The target is a fatty acid kinase subunit A-like middle domain-containing protein from the Terrabacteria group.

Target sequence: MLEFKYDTQLLIEGENLDEDAINDYFTNNFKGDCLLAVGDEELIKIHFHTNEPWEVMEYCSSLGEIYDIVIEDMDRQARGLHG

Starting minibinder: SLKLERLSNIVLPEIRRRLDEMGVPYEILIIRRPTYTRFVITLTYEHQAYVVDVVQDPNDPSLFHVTLRDSEGNVIKEKEVYVN

A model of the two together, with the target as the first chain:
Amino acid sequence: MLEFKYDTQLLIEGENLDEDAINDYFTNNFKGDCLLAVGDEELIKIHFHTNEPWEVMEYCSSLGEIYDIVIEDMDRQARGLHG
Amino acid sequence: SLKLERLSNIVLPEIRRRLDEMGVPYEILIIRRPTYTRFVITLTYEHQAYVVDVVQDPNDPSLFHVTLRDSEGNVIKEKEVYVN
């Protein structure tokens, strides 16, 4: 059993995106691990393991257009199931 | 343009080839801006996440500056790579 079951990945396209502020927001507001929030002022890639991917999507959608969204259930994958 | 053709036809395939040889899951994000081109490669290895930044030298189109960082932003390794 994994501590954080959802592998959550997405892109944020916007303007004046602040990579450091996004990293700080994740650290302060979401439980998870394996955080990557990287890019520039117009495009950020998010990678994060969490149990509440809907919270992550809500926050990220407030920053810009979100797309290439992939959420996979790693606990199911570890059991040989489709996740 | 010739620079865009070189990036897509020579540099990107070389990056993919080297990453494929590592045998770990990866994704490549290409960021093209008027003043720079940057490849941001995200890797997952042993349940940890890493970023490889590849930035073309502004004065030598065959030279690339490569930086490996962990998820805390620490630089683990830096190198310069010539791709022809």

Every structure and every effect on binding described here is predicted by computation, and none has been measured.

The first mutant, L29I+Y36W, ranks far lower than the starting design. In that design, binder Leu29 on strand 1 rests against target Leu11 and Leu43, while binder Tyr36 on strand 2 hydrogen-bonds to target Asp40. Isoleucine moves a branch closer to the backbone, and tryptophan replaces the phenol with a larger ring system that has no hydroxyl. The mutant cannot be placed reliably on the target, and either swap could be responsible. The starting design remains the incumbent, the design on which the next mutant is built.

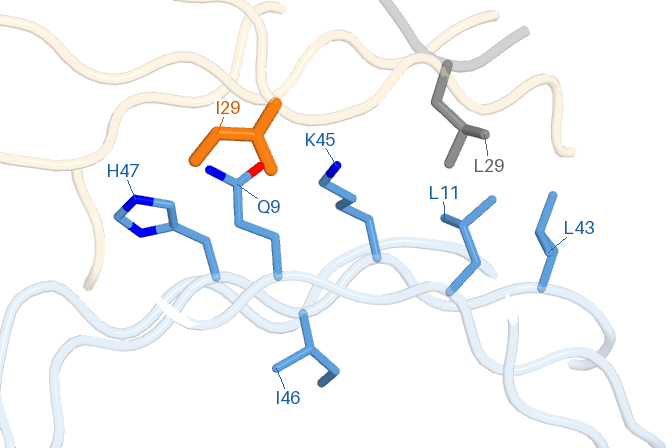
The L29I swap, with the mutant laid onto the earlier pose, showing the old side chain in gray, the new one in orange, and target residues including Leu11, Leu43 and Lys45 in blue. Dashes in these pictures mark polar contacts in a single prediction; the text goes by what most predictions agree on, which may be fewer bonds.

A49V ranks lower than the incumbent and is dropped. Binder Ala49, on strand 3, sets its methyl group against target Cys34 and Leu36. With valine there, the binding mode becomes uncertain. Both side chains are nonpolar, so a reasonable inference is that this spot has little room for extra bulk.

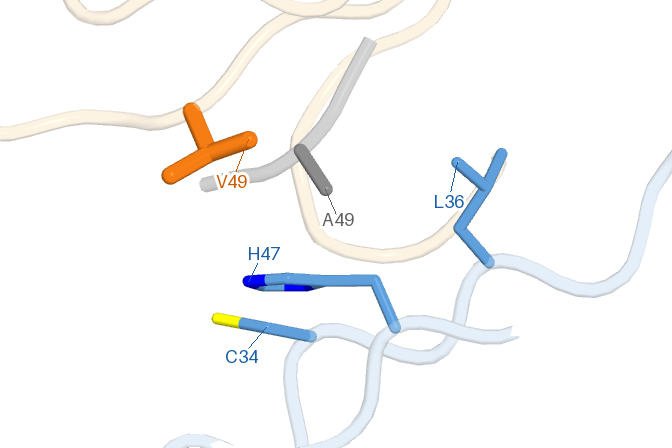
The A49V swap beside target Cys34, Leu36 and His47.

With A49E+V51L, the design ranks far lower. Binder Ala49 and Val51 lie on the same face of strand 3, and both contact target Leu36. The swaps enlarge both side chains and bring a charge to a nonpolar patch. Crowding or the cost of burying a carboxylate could explain the drop, but no dependable complex emerges and the two effects cannot be separated.

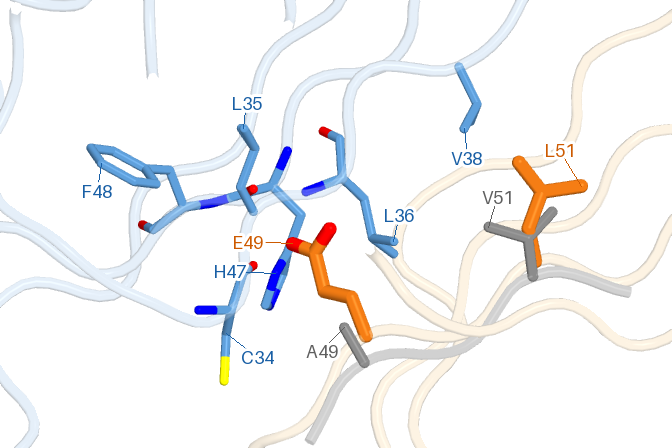
A49E+V51L laid onto the earlier pose, near target Cys34, Leu36, Val38 and His47.

V40Q+A49V also ranks far lower, leaving the incumbent in place. Binder Val40, on strand 2, makes a hydrophobic contact with target Val38, for which the longer, polar glutamine seems poorly suited. The mutant's own contacts are too uncertain to read. Since A49V alone costs less, V40Q probably adds a penalty of its own.

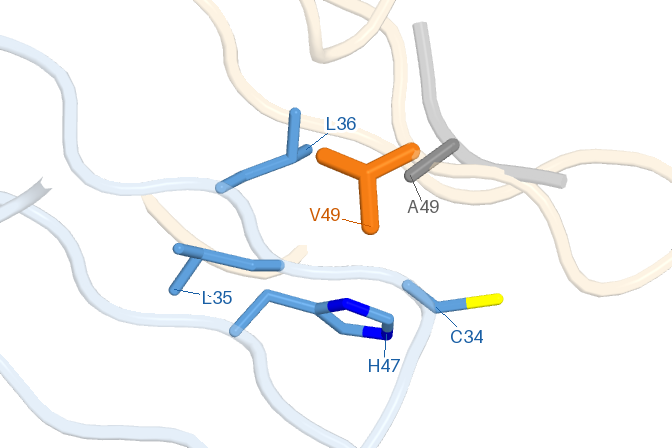
The A49V swap of this mutant, laid onto the earlier pose beside target Cys34, Leu35, Leu36 and His47.

L29V ranks higher and becomes the incumbent. Where binder Leu29 touches target Leu11 and Leu43, Val29 keeps Leu11 and trades Leu43 for target Lys45. Lysine has a hydrocarbon stem that can pack against a nonpolar neighbor, and the shorter valine may fit better here. Branching at the beta carbon also suits a strand, but isoleucine shares that feature and appears in a much poorer double mutant, so size is the safer interpretation.

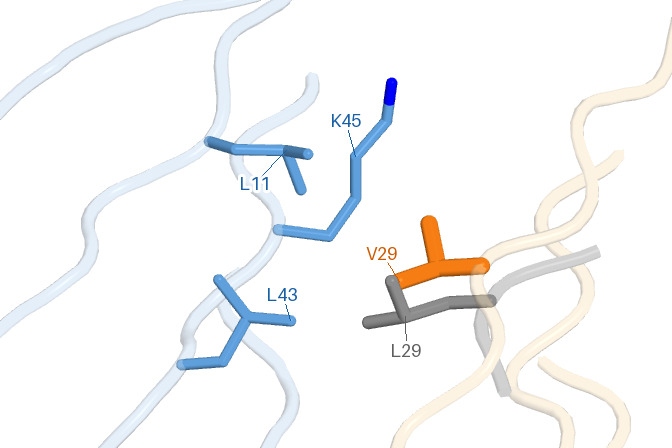
The L29V swap among target Leu11, Leu43 and Lys45.

The double swap V40W+V51W ranks far lower and is discarded. In the incumbent, binder Val40 meets target Val38, and binder Val51 meets target Leu36 and Val38. The tryptophans leave no trustworthy docking arrangement. Their rings are probably too large, at least together, for a layer that valines already fill: more hydrophobic surface helps only if there is room for it.

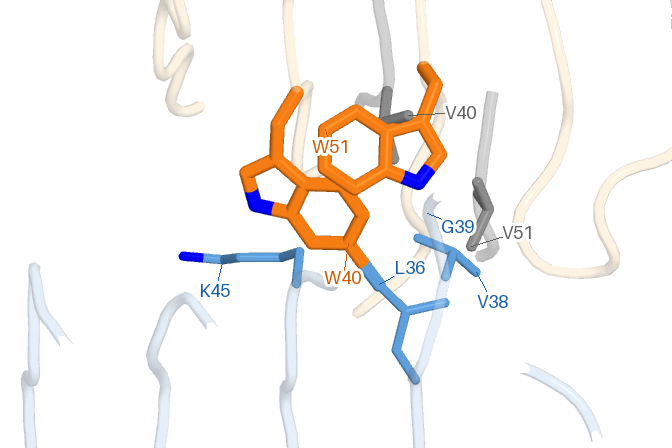
V40W+V51W facing target Leu36, Val38, Gly39 and Lys45.

T44E ranks higher and is carried forward. Binder Thr44, on strand 2, only grazes target His47. The longer Glu44 lies against that ring and hydrogen-bonds to both target His47 and His49, as suits a carboxylate, which readily accepts hydrogen bonds from histidine. It also approaches the like charge of target Asp7, but the new contacts apparently outweigh any repulsion.

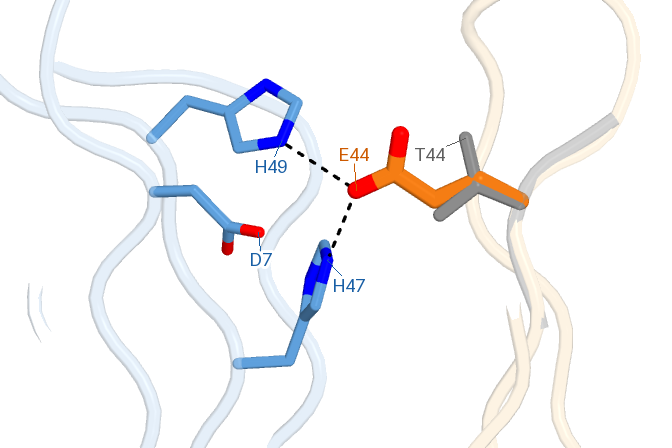
The T44E swap with target Asp7, His47 and His49.

L7Y+P61I ranks higher, so both swaps join the incumbent. Binder position 7 is in helix 1 and position 61 is in a loop, and neither has a persistent contact with the target before or after. Elsewhere, binder Tyr36 loses its hydrogen bond to target Asp40, which suggests that this bond is dispensable. The contacts do not explain the gain.

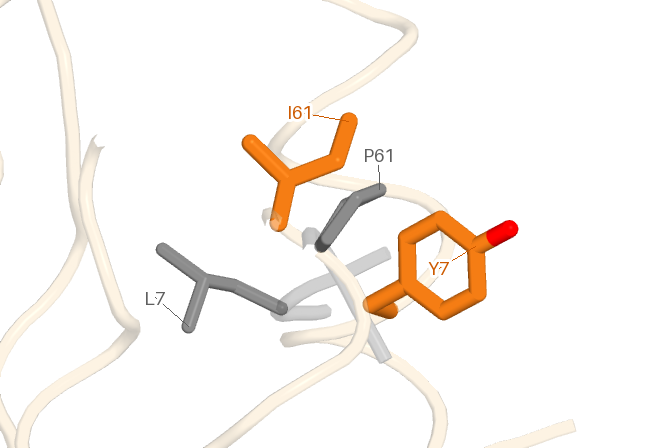
L7Y+P61I, with the old binder laid onto the new pose and no target residue near enough to draw.

Next comes I30V+I31M, which ranks higher and is kept. On binder strand 1, Ile30 only brushes target Leu43, and Val30 makes no lasting contact. Binder Ile31 skims target Gly39, Asp40 and Leu43, whereas Met31 settles against them. The reach and flexibility of methionine offer a plausible explanation, although this mutant does not separate the contributions of the two swaps.

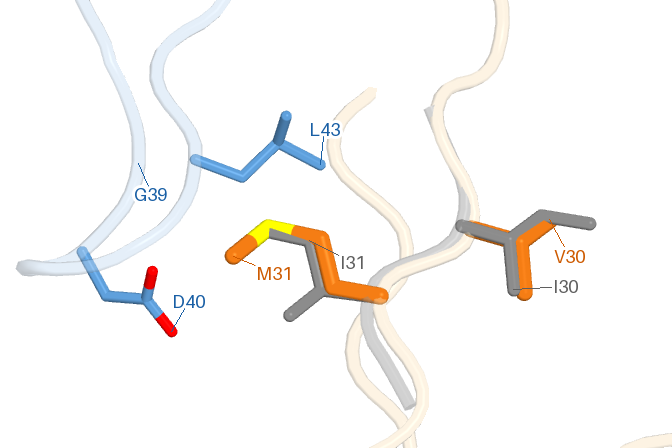
I30V+I31M near target Gly39, Asp40 and Leu43.

E44Q ranks far lower than the incumbent. Binder Gln44 retains a hydrogen bond to target His47, but loses the packing against that ring and the bond to target His49. Glutamine is nearly the same size as glutamate and removes the like-charge pairing with target Asp7, so the result is instructive. The carboxylate itself seems to matter, perhaps because both its oxygens accept hydrogen bonds, whereas the neutral amide replaces one with a donor. Glu44 stays in the binder.

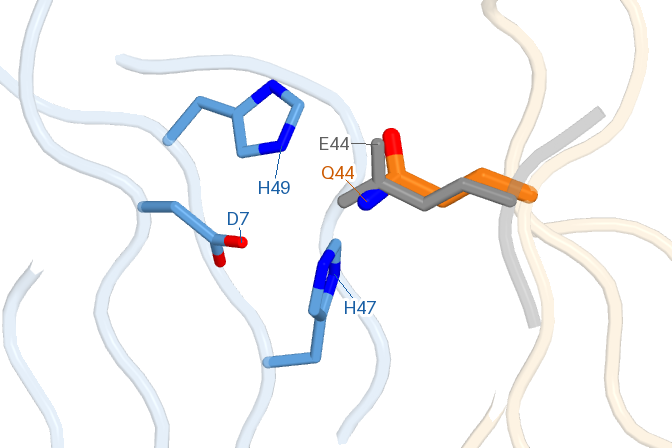
The E44Q swap with target Asp7, His47 and His49.

With E27D+I76Y, the design ranks higher and takes over as incumbent. Binder Glu27, on strand 1, forms a salt bridge with target Lys45 in the starting design, but by this stage has only glancing contact with target Gln9 and Lys45. The shorter Asp27 packs against that lysine and restores the salt bridge, perhaps by positioning the same charge better. Binder position 76, on strand 5, has no consistent target contact as either residue, though an indirect contribution from Tyr76 cannot be excluded.

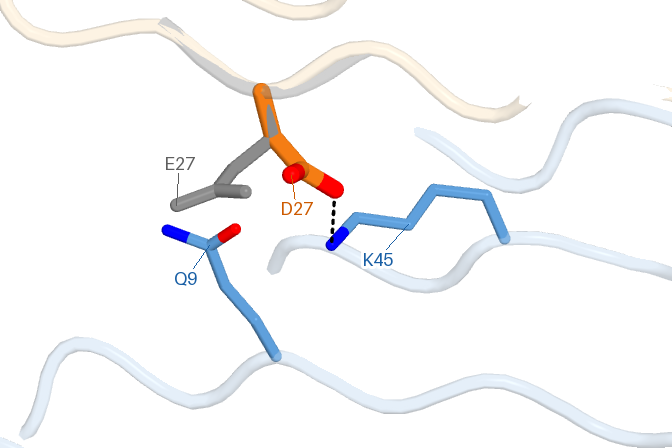
The E27D swap beside target Gln9 and Lys45.

V51F ranks about level with the incumbent and is not adopted. Binder Phe51 covers target Leu36 and Val38, just as valine does. Around it, binder Ser71 gains contact with target Leu36 while binder Val40 loses contact with target Val38. Position 51 thus appears to tolerate an aromatic ring, with the packing redistributed for no net benefit.

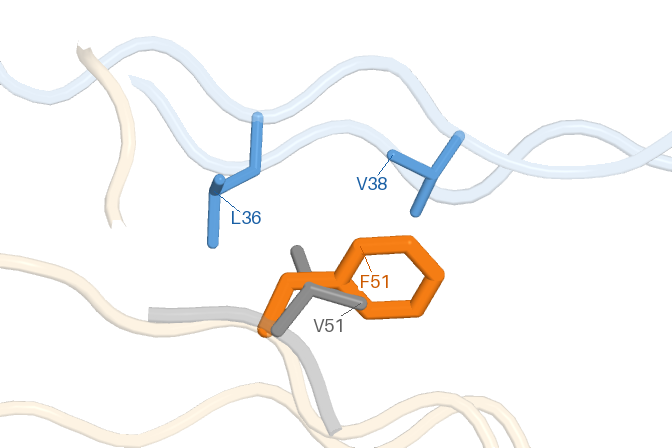
The V51F swap against target Leu36 and Val38.

Y50A+D70S ranks far lower, and neither swap is kept. Binder Tyr50 on strand 3 and Asp70 on strand 4 make only marginal contact with target Leu36, and their replacements have no stable target contact. Binder Val51 also loses its packing on target Leu36. One or both of the original residues may support the sheet that presents Val51, so a residue can matter even with little direct contact.

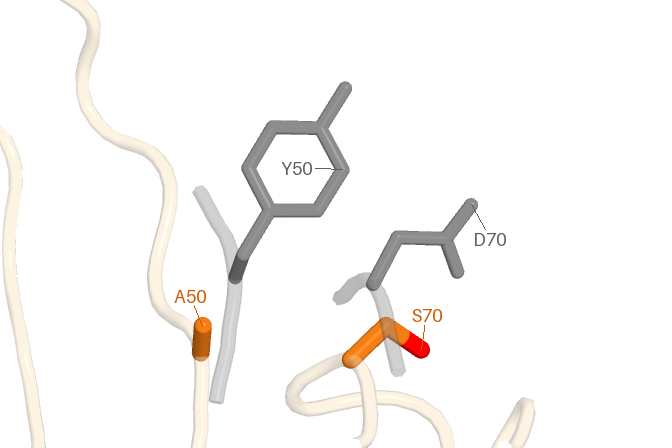
Y50A+D70S, with the old binder laid onto the new pose and no target residue within drawing range.

The E44H mutant ranks lower. Binder His44 makes only light contact with target Asp7, Gln9 and His47, and the glutamate's hydrogen bonds are gone. Packing is also lost between binder Asp27 and target Lys45, and between binder Ala49 and target Cys34, although binder Ser71 picks up target Leu36. Like threonine and glutamine, histidine seems unable to engage both target histidines, and the incumbent stands.

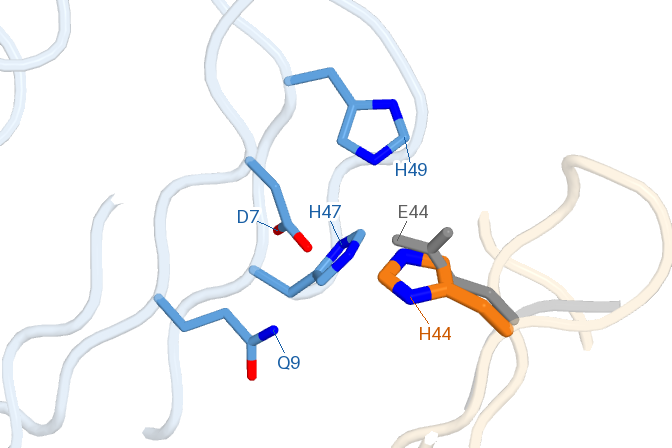
The E44H swap among target Asp7, Gln9, His47 and His49.

On its own, A49E ranks far lower and is set aside. Binder Glu49 leaves alanine's partners, target Cys34 and Leu36, and lies against target His47. Binder Glu44 loses its hydrogen bond to that histidine and is no longer close to target Asp7. Binder Asp27 stops packing on target Lys45, while binder Ser71 gains target Leu36. The long, charged side chain apparently fails to fit alanine's niche and disturbs the neighboring polar contacts, consistent with every enlargement tried at position 49.

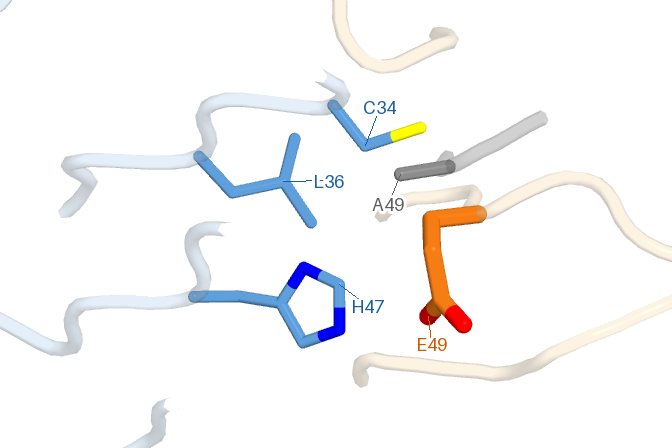
The A49E swap beside target Cys34, Leu36 and His47.

V29L+M31I, which restores two starting residues, ranks lower. Binder Leu29 keeps target Leu11 but shifts from target Lys45 back to Leu43, and binder Ile31 again only skims target Gly39, Asp40 and Leu43. Binder Asp27 also loses its packing against target Lys45. The loss cannot be divided between the swaps, but it agrees with the earlier gains on strand 1, so Val29 and Met31 remain.

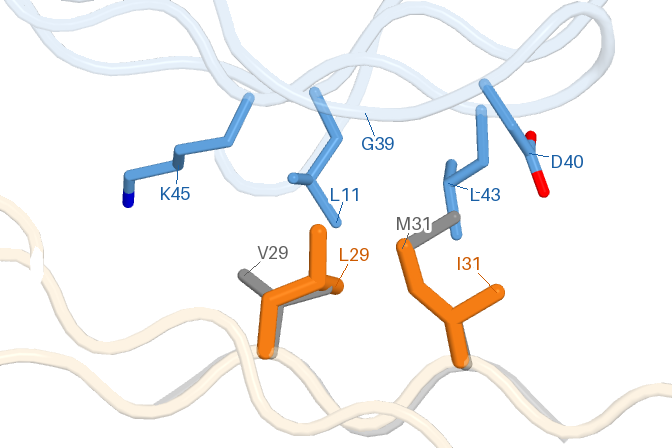
V29L+M31I with target Leu11, Gly39, Asp40, Leu43 and Lys45.

The best design overall carries L7Y+E27D+L29V+I30V+I31M+T44E+P61I+I76Y. It ranks far higher than the starting design, and its interface is predicted with confidence.

Final sequence: SLKLERYSNIVLPEIRRRLDEMGVPYDIVVMRRPTYTRFVITLEYEHQAYVVDVVQDPNDISLFHVTLRDSEGNVYKEKEVYVN

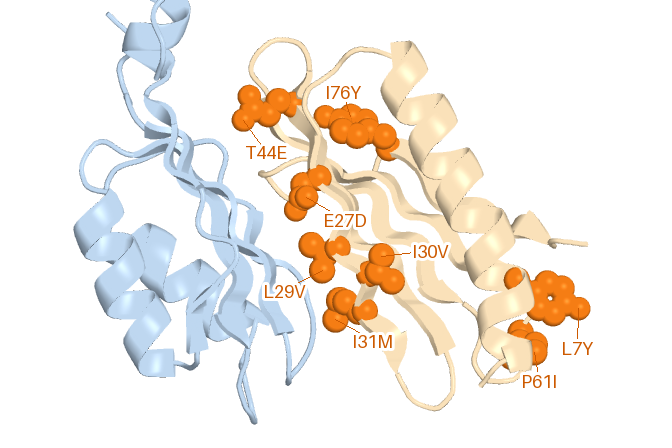
The whole final complex, with the target in pale blue, the binder in pale orange, and the side chains that differ from the start as orange spheres.

Against this target, the predictions favor a binder sheet with compact side chains over the hydrophobic patch. Binder Val40 meets target Val38, binder Thr42 meets target Leu36, and binder Val51 touches both. Binder Ala49 fits against target Cys34 and Leu36, and binder Ser71 reaches that cysteine from a loop. Position 49 does best as alanine, while position 51 accepts phenylalanine without gaining from it. On strand 1, the favored combination is a short Val29 against target Leu11 and Lys45 with a long, flexible Met31 against target Gly39, Asp40 and Leu43.

Around this packing, the predictions favor well-placed charges. The clearest case is binder Glu44, which engages target His47 and His49 and outranks threonine, glutamine and histidine despite the nearby target Asp7. Binder Asp27 pairs with target Lys45. Binder Arg33 forms salt bridges with target Asp40 and Glu42, and binder Arg38 hydrogen-bonds to the backbone of target Gly39, though no mutant tests either arginine.

For predicted binding, the changes to avoid in the binder are added bulk or charge at position 49, loss of the carboxylate at 44, tryptophans at 40 and 51 together, and probably glutamine at 40. The predictions also favor keeping binder Tyr50 and Asp70, which hardly meet the target but may hold the contacting residues in place.